Designing an antibody Fv against a Pedobacter YwqK family antitoxin

Target, the YwqK family antitoxin of a toxin-antitoxin system: MKREVSVLLCVLMLASCKPVELKQIDLMKRRVAIQRETTTVRAELQDEGMLILPKMENTYYWFEKGTINSSQGAYSGKVLHGQFRVYDRTTKQVLESGKFRKGLKNGRWLLWNSTGLLKRREIYNDGNLAGMTINYDSLGKPADTLKYKNGVLVIKKLSAVDTSGFISKVKRFFKGKNK

Starting Fv, with the heavy chain (HC) and light chain (LC) each numbered sequentially: VH: QVQLQESGAELVRPGASVKLSCKASGYTFTAYYSNWVKQRPGQGLEWIGNILSLSGYTNYNQKFKDKATLTVDKSSNTAYIQLSSPTSEDSAVYYCTRQHHHIVYWGQGTTLTVSA VL: DIQLTQSPALMSASPGEKVTMTCSASSSVIDIYWYQQKPRSSPKPWIYLDDDLASGVPARFSGSGSGTSYSLTISSMEAEDAATYYCQQLLDPPSTFGGGTKLELK

A model of the two together, with the target as the first chain:
């Protein structure tokens, strides 16, 4: 009788635990959803057979036991690979959008203000900032532009038309005067 | 439900300035870009420009910079496009769109006919 | 300005066929939006942010790409999918549209 009760409880608990595996409902893409205090994170993980040899200079993003982690030069769970999105938990609107490739940020990364306007746009090449990063002011207007090569800032350009200024000659492009 | 209602069809003579409107309803946000898009009969889509609701900051397609003037009236939640000195090449459907976060809302379009 | 080139301009597909159309940018873009337009109708948002399906879009549609090369895929053609599809780069002014791909039912 005790064994039958134990088996029944295990069966009921296994049936009740079925929703626990819903985080990874698309096994080909290995999708997870993580609820945080004010946000929901949706991410895609590496395939089971994906081989990733970490490099000491890189910061890897990985998932383990319901948590997204980052670490330099190593990882211990499944790396992020594919789509990454952060949503406001209440409004369901996107706050951050980007993609990972083998645990590294790759391609465009967009961050949004809670007002619905773009806050920042970044470009990554396998974990390194590359190309043009644009920061927007609180009204959604471009405020400055940063050019990166292999993660290194090489040009910073402030908007010539800011809210304070018809003084376009004094703008921060002094370091980029020769541009 | 966010809905964009554009002004009705227009028939104008060449050179007679025209102003088209786009009013939004069913939304609670105040920060957005309003865009205008042109489509001639049997042709593709052309982006004309946009205007930021909070500051009036504008971006124009250079092709339309001397043709179109974009304005916004925040109190009525209405965006406008004014077309100067219209010609037969300006005969088209004009769409307004509105962007908030990653979502883009479209109006039904306003047909403008410039008489020959 | 970033020019978008859609290929092919015209294509046909039978029901059940896989359909892929492309959108190529003259320089790297931050994002591609896709629209479906049927005759005498306004364009409808179809794919946001290059791979996020708009509300009500069937799961047989997908988007992919990065940098200068983007695609829209229909895993299995249905008659209702016959339309003209446009790509747009929206987030880096001045915004531009591709010339469109007209998809016909064979």
């Amino acid at each position: 009788m005790k064994r039958e009760v134990s088996v029944l409880l295990c069966v009921l608990m296994l049936a009740s635990c079925k929703p626990v595996e819903l985080k990874q409902i698309d096994l080909m893409k290995r999708r997870v959803a993580i609820q945080r205090e004010t946000t929901t994170v949706r991410a895609e993980l590496q395939d089971e057979g994906m081989l990733i040899l970490p490099k000491m200079e890189n910061t890897y993003y990985w998932f383990e036991k319901g948590t997204i982690n980052s670490s330099q030069g190593a990882y211990s769970g499944k790396v992020l690979h594919g789509q990454f999105r952060v949503y406001d938990r209440t409004t369901k609107q996107v706050l951050e959008s980007g993609k990972f490739r083998k645990g590294l940020k790759n391609g465009r990364w967009l961050l949004w203000n809670s007002t619905g306007l773009l806050k920042r746009r970044e470009i990554y090449n396998d974990g390194n900032l590359a190309g043009m990063t644009i920061n927007y002011d609180s009204l959604g207007k471009p405020a400055d532009t940063l050019k990166y090569k292999n993660g290194v800032l090489v040009i910073k350009k402030l908007s010539a038309v800011d809210t304070s200024g018809f003084i376009s000659k004094v703008k921060r492009f002094f370091k980029g005067k020769n541009k | 439900q966010v809905q964009l209602q554009e002004s009705g069809a227009e028939l104008v003579r060449p050179g007679a300035s025209v102003k088209l409107s786009c009013k939004a309803s069913g939304y609670t946000f105040t920060a957005y870009y309003s865009n205008w898009v042109k489509q001639r009969p049997g042709q593709g889509l052309e982006w004309i420009g946009n205007i930021l609701s909070l500051s009036g900051y504008t971006n124009y397609n250079q092709k339309f910079k001397d043709k179109a003037t974009l304005t916004v009236d925040k109190s009525s939640n209405t965006a406008y496009i004014q077309l100067s000195s219209p010609t037969s090449e300006d005969s088209a459907v004009y769409y307004c769109t509105r962007q908030h976060h990653h979502i883009v809302y479209w109006g039904q379009g306003t047909t403008l006919t410039v008489s020959a | 300005d970033i020019q978008l080139t859609q290929s092919p301009a015209l294509m046909s597909a039978s029901p059940g066929e896989k359909v892929t159309m492309t959108c190529s940018a003259s320089s790297s873009v931050i994002d591609i939006y896709w629209y479906q337009q049927k005759p005498r109708s306004s364009p409808k948002p179809w794919i946001y942010l290059d791979d996020d399906l708009a509300s009500g879009v069937p799961a047989r549609f997908s988007g992919s790409g990065s940098g200068t090369s983007y695609s829209l895929t229909i895993s299995s053609m249905e008659a209702e999918d016959a339309a003209t599809y446009y790509c747009q780069q929206l987030l880096d002014p001045p915004s531009t549209f591709g010339g469109g791909t007209k998809l016909e039912l064979k």

All structures and binding outcomes here are computed predictions, and none has been tested by experiment.

1. How does HC L52N, in CDR-H2, compare with its parent, the starting design, in predicted affinity? Prediction: It falls far short. The leucine lies against target L117 and G140, whereas the mutant cannot be placed reliably on the target. Asparagine is similar in size but polar, so lost hydrophobic contact is a plausible cause.

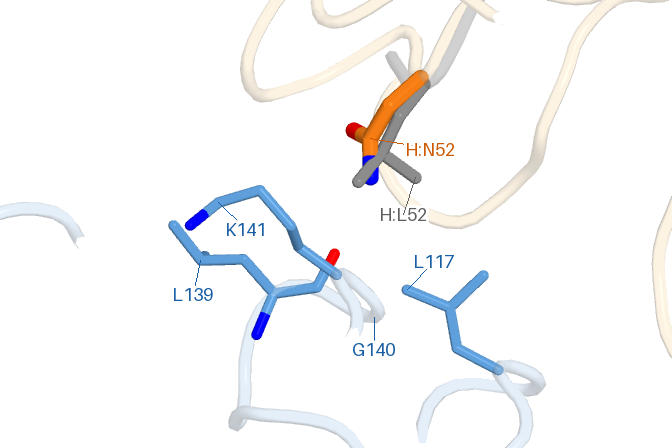
HC L52N overlaid on the parent's pose near target L117, L139, G140 and K141, with the old side chain gray, the new one orange and target residues blue. Only one of the repeated predictions is pictured each time, with dashes for its possible hydrogen bonds; the discussion ignores those that don't recur across predictions.

2. True or false: HC Y57S, H100L and H102G together weaken predicted binding. Prediction: True, it becomes much weaker. In the parent, HC Y57 rests against target K141 and P142. In CDR-H3, HC H100 hydrogen-bonds to target Q93 and the T115 backbone, and HC H102 touches target V94. The mutant gives up all these rings, and its placement is too uncertain to show new contacts. No single substitution can be blamed.

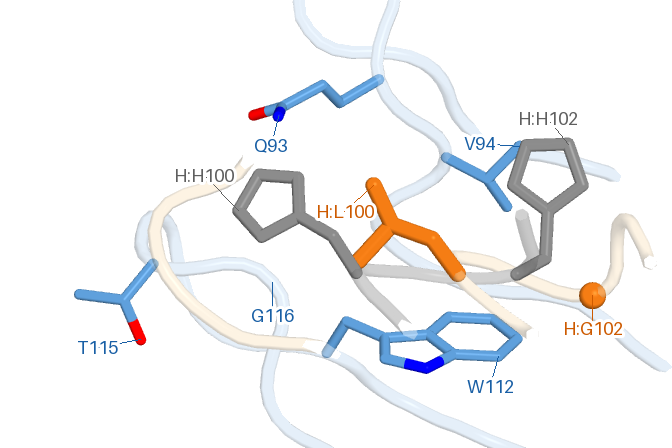
HC H100L and H102G with target Q93, V94, W112, T115 and G116.

3. If HC A31G were made in CDR-H1, would modelled binding suffer? Prediction: No, it would improve. Alanine sits against target T115 and L117, which glycine only grazes. Elsewhere, HC Y33 gains a hydrogen bond to the target L118 backbone, HC L54 reaches target T115, and HC H102 meets target Q93. Removing the methyl group may let the surrounding loops settle closer. This mutant becomes the parent.

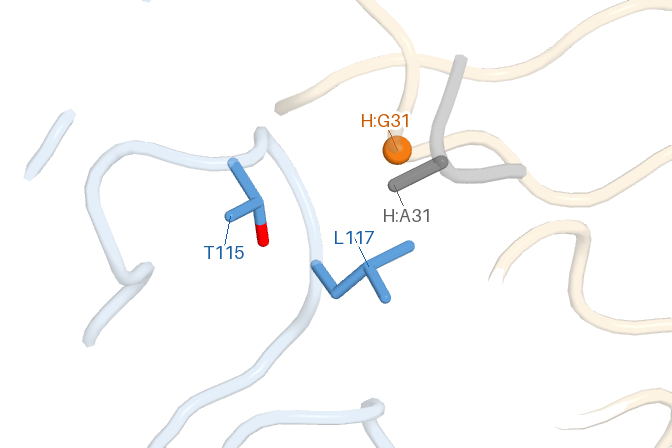
HC A31G with target T115 and L117.

4. True or false: LC L91F, in CDR-L3, changes predicted binding very little. Prediction: False; binding improves. Leucine contacts target W112, while phenylalanine spans both L110 and W112. The broader ring probably covers this hydrophobic patch on the target's strands more fully. LC D50 also gains a hydrogen bond to target Q83. The substitution is carried forward.

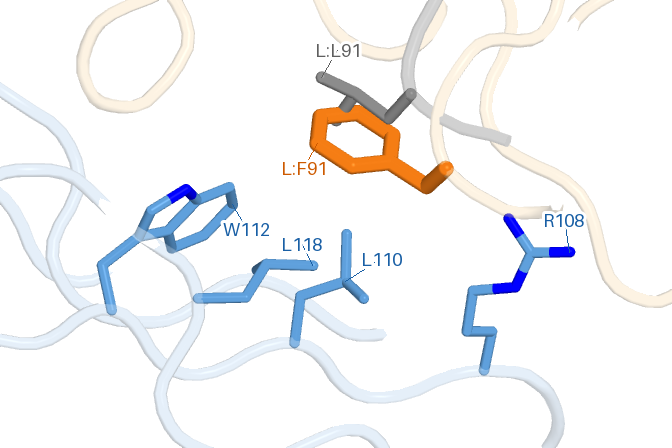
LC L91F with target R108, L110, W112 and L118.

5. How does HC L52W compare with the parent in predicted affinity? Prediction: It falls well below the parent. Leucine lies against target G140, while tryptophan reaches G116, L117 and L139. HC H101 gains a hydrogen bond to the target G116 backbone, but HC L54 loses target L117 and L139, and HC H102 loses its bond to the target V94 backbone. The bulky ring seems to displace useful neighbors, and leucine stays.

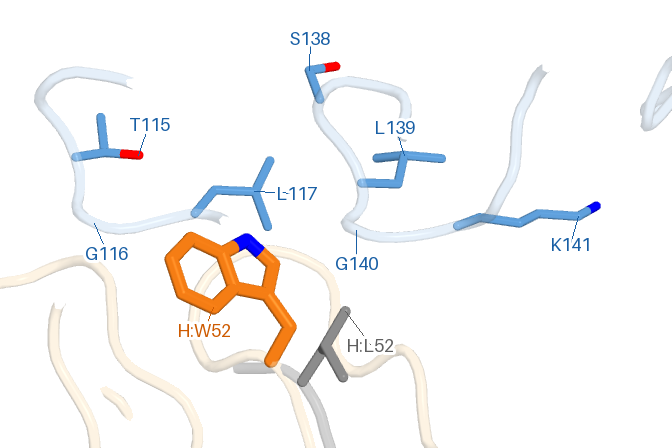
HC L52W beside target T115 to L117 and S138 to K141.

6. True or false: HC L52N, made in the current parent, gives a weaker predicted binder. Prediction: True, it becomes weaker. Asparagine trades leucine's nonpolar contact with target G140 for hydrogen bonds to the backbone of L139 and G140. These may not repay the cost of stripping water from a polar amide.

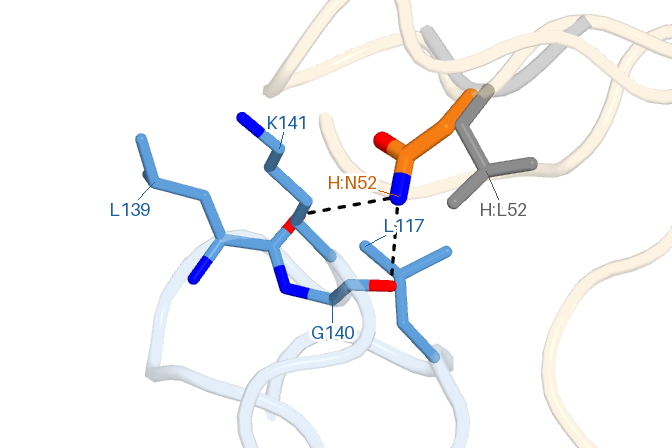
HC L52N with target L117, L139, G140 and K141.

7. If HC Y57E, LC L49F and LC D92P were made together, would modelled binding suffer? Prediction: Yes, severely. The Fv adopts a different pose. LC residue 49, in CDR-L2, leaves target R85 and V94 for R108, L110, L118 and R121. HC E57 forms a salt bridge with target K141 in place of tyrosine's contacts with K141 and P142. Proline at LC 92 forfeits the aspartate's salt bridges to target R108 and R121. That loss could matter, but the substitutions cannot be judged separately.

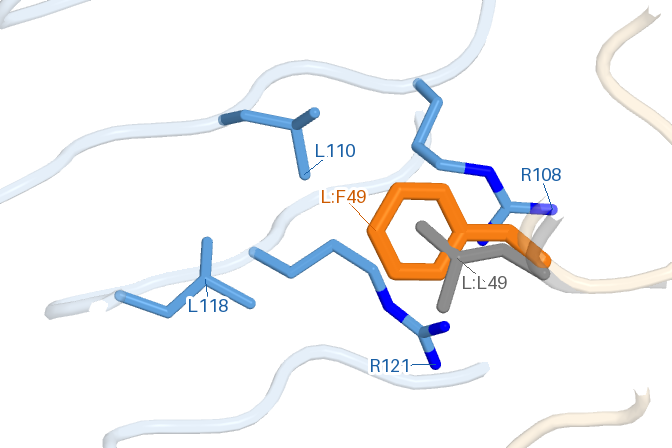
LC L49F, with the parent overlaid on the new pose, near target R108, L110, L118 and R121.

8. True or false: combining HC G31S, HC Y32V and LC L49D changes predicted binding very little. Prediction: False; binding deteriorates sharply. HC S31 hydrogen-bonds to target T115, and LC D49 forms a salt bridge with target R85, replacing leucine's contacts with R85 and V94. HC V32 loses tyrosine's light touch on target L117. Meanwhile, HC Y33 lets go of target L117 and L118, and HC L52 of target G140. The new polar bonds apparently fail to offset these losses, though the individual effects are unknown.

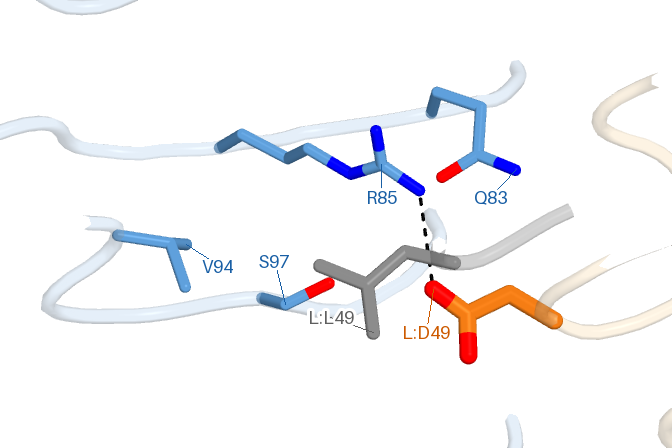
LC L49D with target Q83, R85, V94 and S97.

9. How does HC Y32A alone compare with the parent in predicted affinity? Prediction: It falls far short. Both residues only brush target L117, so direct contact does not explain the drop. HC G31 gains a backbone hydrogen bond with target T115, while HC L54 loses target L117. The tyrosine may support the shape of the binder's own loops.

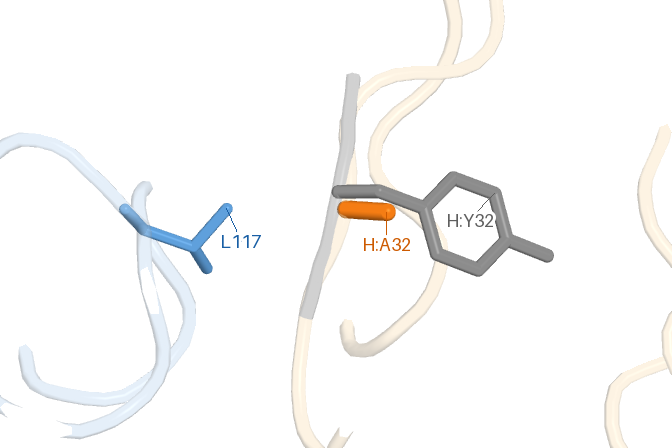
HC Y32A with target L117.

10. True or false: LC V29D, in CDR-L1, weakens predicted binding. Prediction: False, it becomes stronger. The binder's backbone keeps its hydrogen bond to target R108, and aspartate adds contact with G107. No salt bridge appears at this position, so the gain may come from a closer fit or a more polar side chain. This mutant is the new parent.

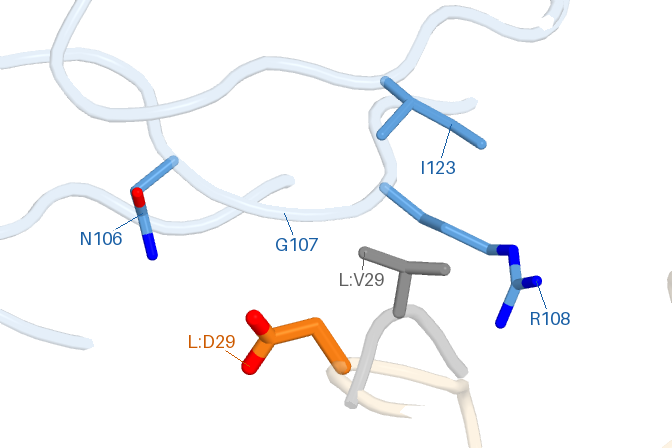
LC V29D with target N106, G107, R108 and I123.

11. If LC D29T were made, would modelled binding suffer? Prediction: No, it would hold steady. Threonine retains the contact with target G107 and the backbone bond to R108, and also touches I123. A small polar residue appears to suffice here, with or without a charge. The parent keeps aspartate.

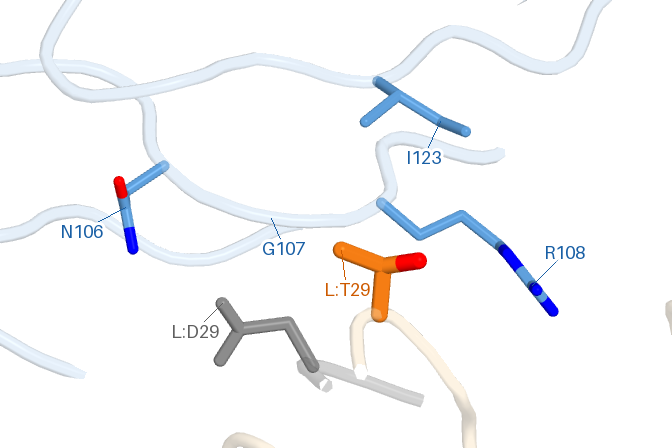
LC D29T with target N106, G107, R108 and I123.

12. True or false: HC G31M changes predicted binding very little. Prediction: False; binding deteriorates. Methionine presses against target T115 and L117, which glycine hardly reaches. Despite some gains elsewhere, HC L54 loses those same target residues and HC H101 loses target W112. As with alanine, a side chain here seems to get in the way of other contacts.

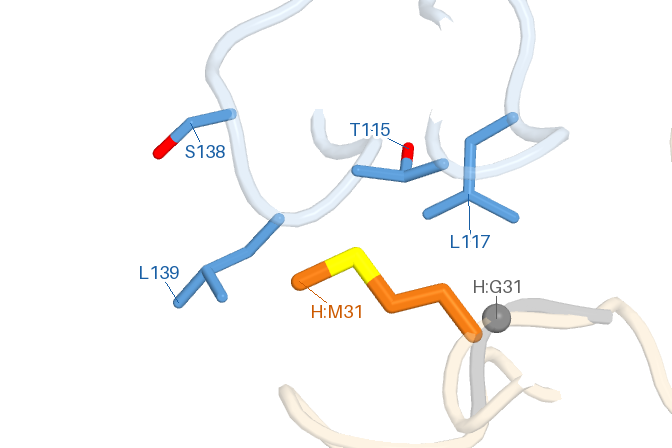
HC G31M with target T115, L117, S138 and L139.

13. How does LC D51G, in CDR-L2, compare with the parent in predicted affinity? Prediction: It falls short. Aspartate forms a salt bridge with target R85 and lies against Q83, while glycine keeps only a faint contact with Q83. LC D29 also swaps its backbone bond to target R108 for a bond to N106. The aspartate's attraction to target R85 probably outweighs any repulsion from nearby target E44.

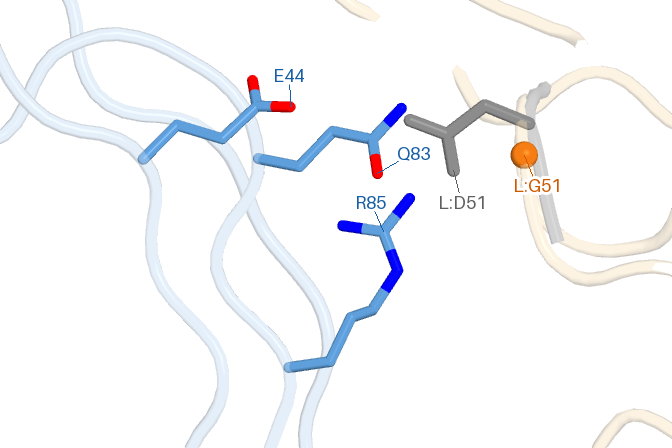
LC D51G with target E44, Q83 and R85.

14. True or false: LC S28G, D50G and D52S together make a weaker predicted binder. Prediction: False; binding barely shifts. LC 50 loses its salt bridge to target K99, LC 52 moves its hydrogen bond from target Y87 to R85, and LC G28 just brushes target R108. These aspartates look more dispensable than LC D51, although gains and losses could be cancelling. The parent is retained.

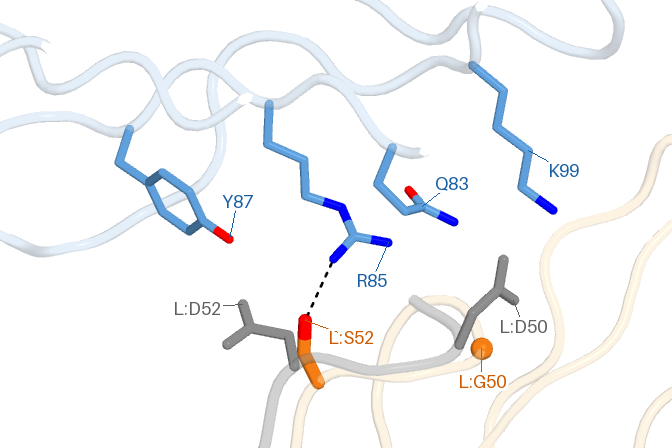
LC D52S and D50G with target Q83, R85, Y87 and K99.

15. If HC G31S, Y57D and H102P were made together, would modelled binding suffer? Prediction: Yes, greatly. No dependable arrangement emerges for the complex. In the parent, HC H102 nestles against target Q93 and V94 and hydrogen-bonds to the V94 backbone. Proline has no hydrogen-bond donor and may reshape CDR-H3. The mutant also adds a side chain at HC 31 and removes the HC 57 ring from target K141 and P142, so the cause remains open.

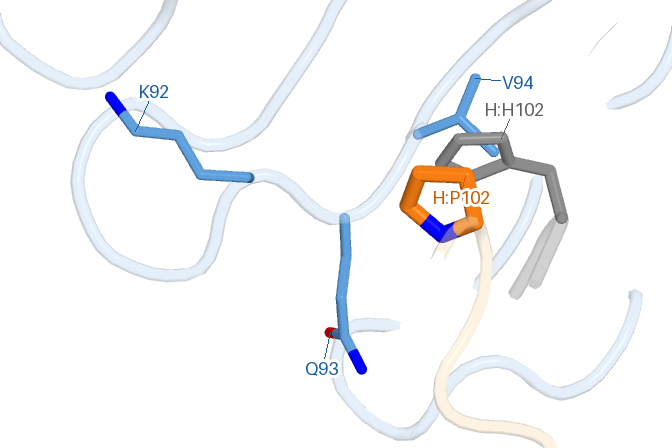
HC H102P with target K92, Q93 and V94.

16. True or false: HC L52F changes predicted binding very little. Prediction: False; binding worsens. Phenylalanine keeps target G140 and reaches K141, but HC S55 loses its own contact with that lysine. New contacts from HC T30 and G31 to target T115 do not appear to compensate. Taken with asparagine and tryptophan, this suggests that HC 52 suits a medium-sized aliphatic side chain.

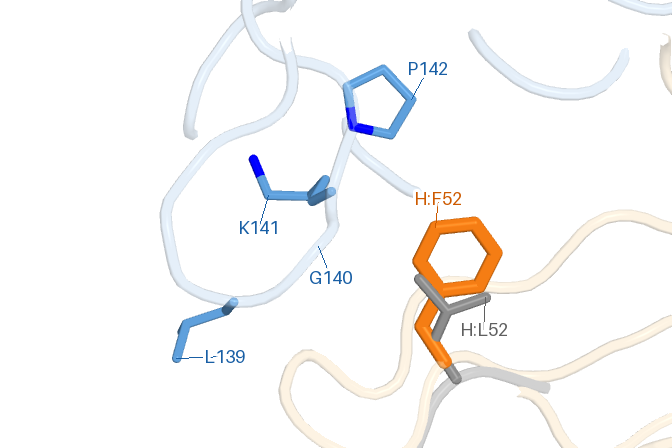
HC L52F with target L139, G140, K141 and P142.

17. How does the mutant with HC Y33L, HC Y57N and LC D31E compare with the parent in predicted affinity? Prediction: It outperforms the parent. In CDR-L1, aspartate only skims target R108 and L110, while the longer glutamate forms a salt bridge with R108 and lies against L110. HC L33 loses tyrosine's bond to the target L118 backbone and most of its contact with L117. HC N57 keeps target K141 but not P142. Elsewhere, HC L52 gains target L117 and K141, and LC F91 gains a backbone bond to target R121. The glutamate's reach is an appealing explanation, but it is not tested alone. All three substitutions are kept.

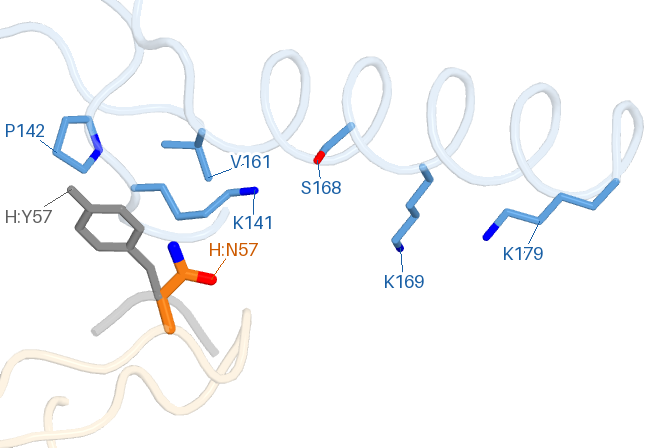
HC Y57N with target K141, P142, V161, S168, K169 and K179.

The best design overall carries HC A31G, Y33L and Y57N with LC V29D, D31E and L91F. Its interface is modelled with confidence, and it is predicted to bind far better than the starting Fv.

Final sequence: VH: QVQLQESGAELVRPGASVKLSCKASGYTFTGYLSNWVKQRPGQGLEWIGNILSLSGNTNYNQKFKDKATLTVDKSSNTAYIQLSSPTSEDSAVYYCTRQHHHIVYWGQGTTLTVSA VL: DIQLTQSPALMSASPGEKVTMTCSASSSDIEIYWYQQKPRSSPKPWIYLDDDLASGVPARFSGSGSGTSYSLTISSMEAEDAATYYCQQLFDPPSTFGGGTKLELK

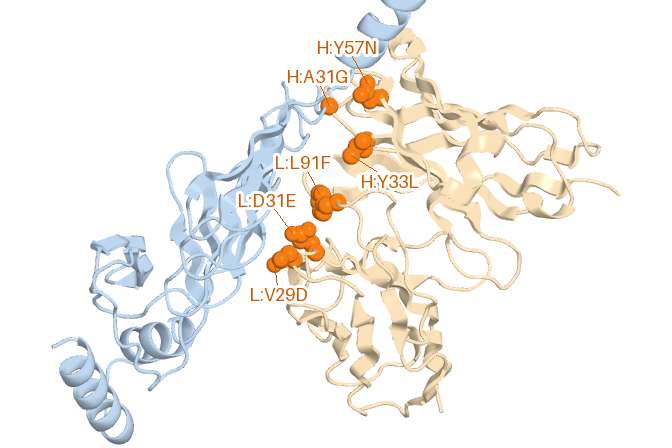
The final complex, with the target pale blue, the binder pale orange and side chains that differ from the start as orange spheres.

Against this target, the predictions favor an aromatic ring at LC 91 over target L110 and W112, and leucine at HC 52 beside target L117 and G140, with HC L54 nearby on target L117 and L139. Glycine does best at HC 31, next to target T115, and tyrosine at HC 32 is worth keeping despite its slight contact. Histidines at HC 100 to 102 engage target Q93, V94, W112, T115 and G116, although none is changed in isolation.

The target's basic residues are met by acidic LC side chains: D51 for target R85, E31 for target R108, and D92 for target R108 and R121. Only LC D51 has the support of a single substitution. LC 29 accepts aspartate or threonine, and LC 50 and 52 appear more forgiving.

The predictions disfavor asparagine or aromatic rings at HC 52, added bulk at HC 31, alanine at HC 32 and loss of the acid at LC 51. They also warn against judging a substitution by its own new contacts, which can come at its neighbors' expense.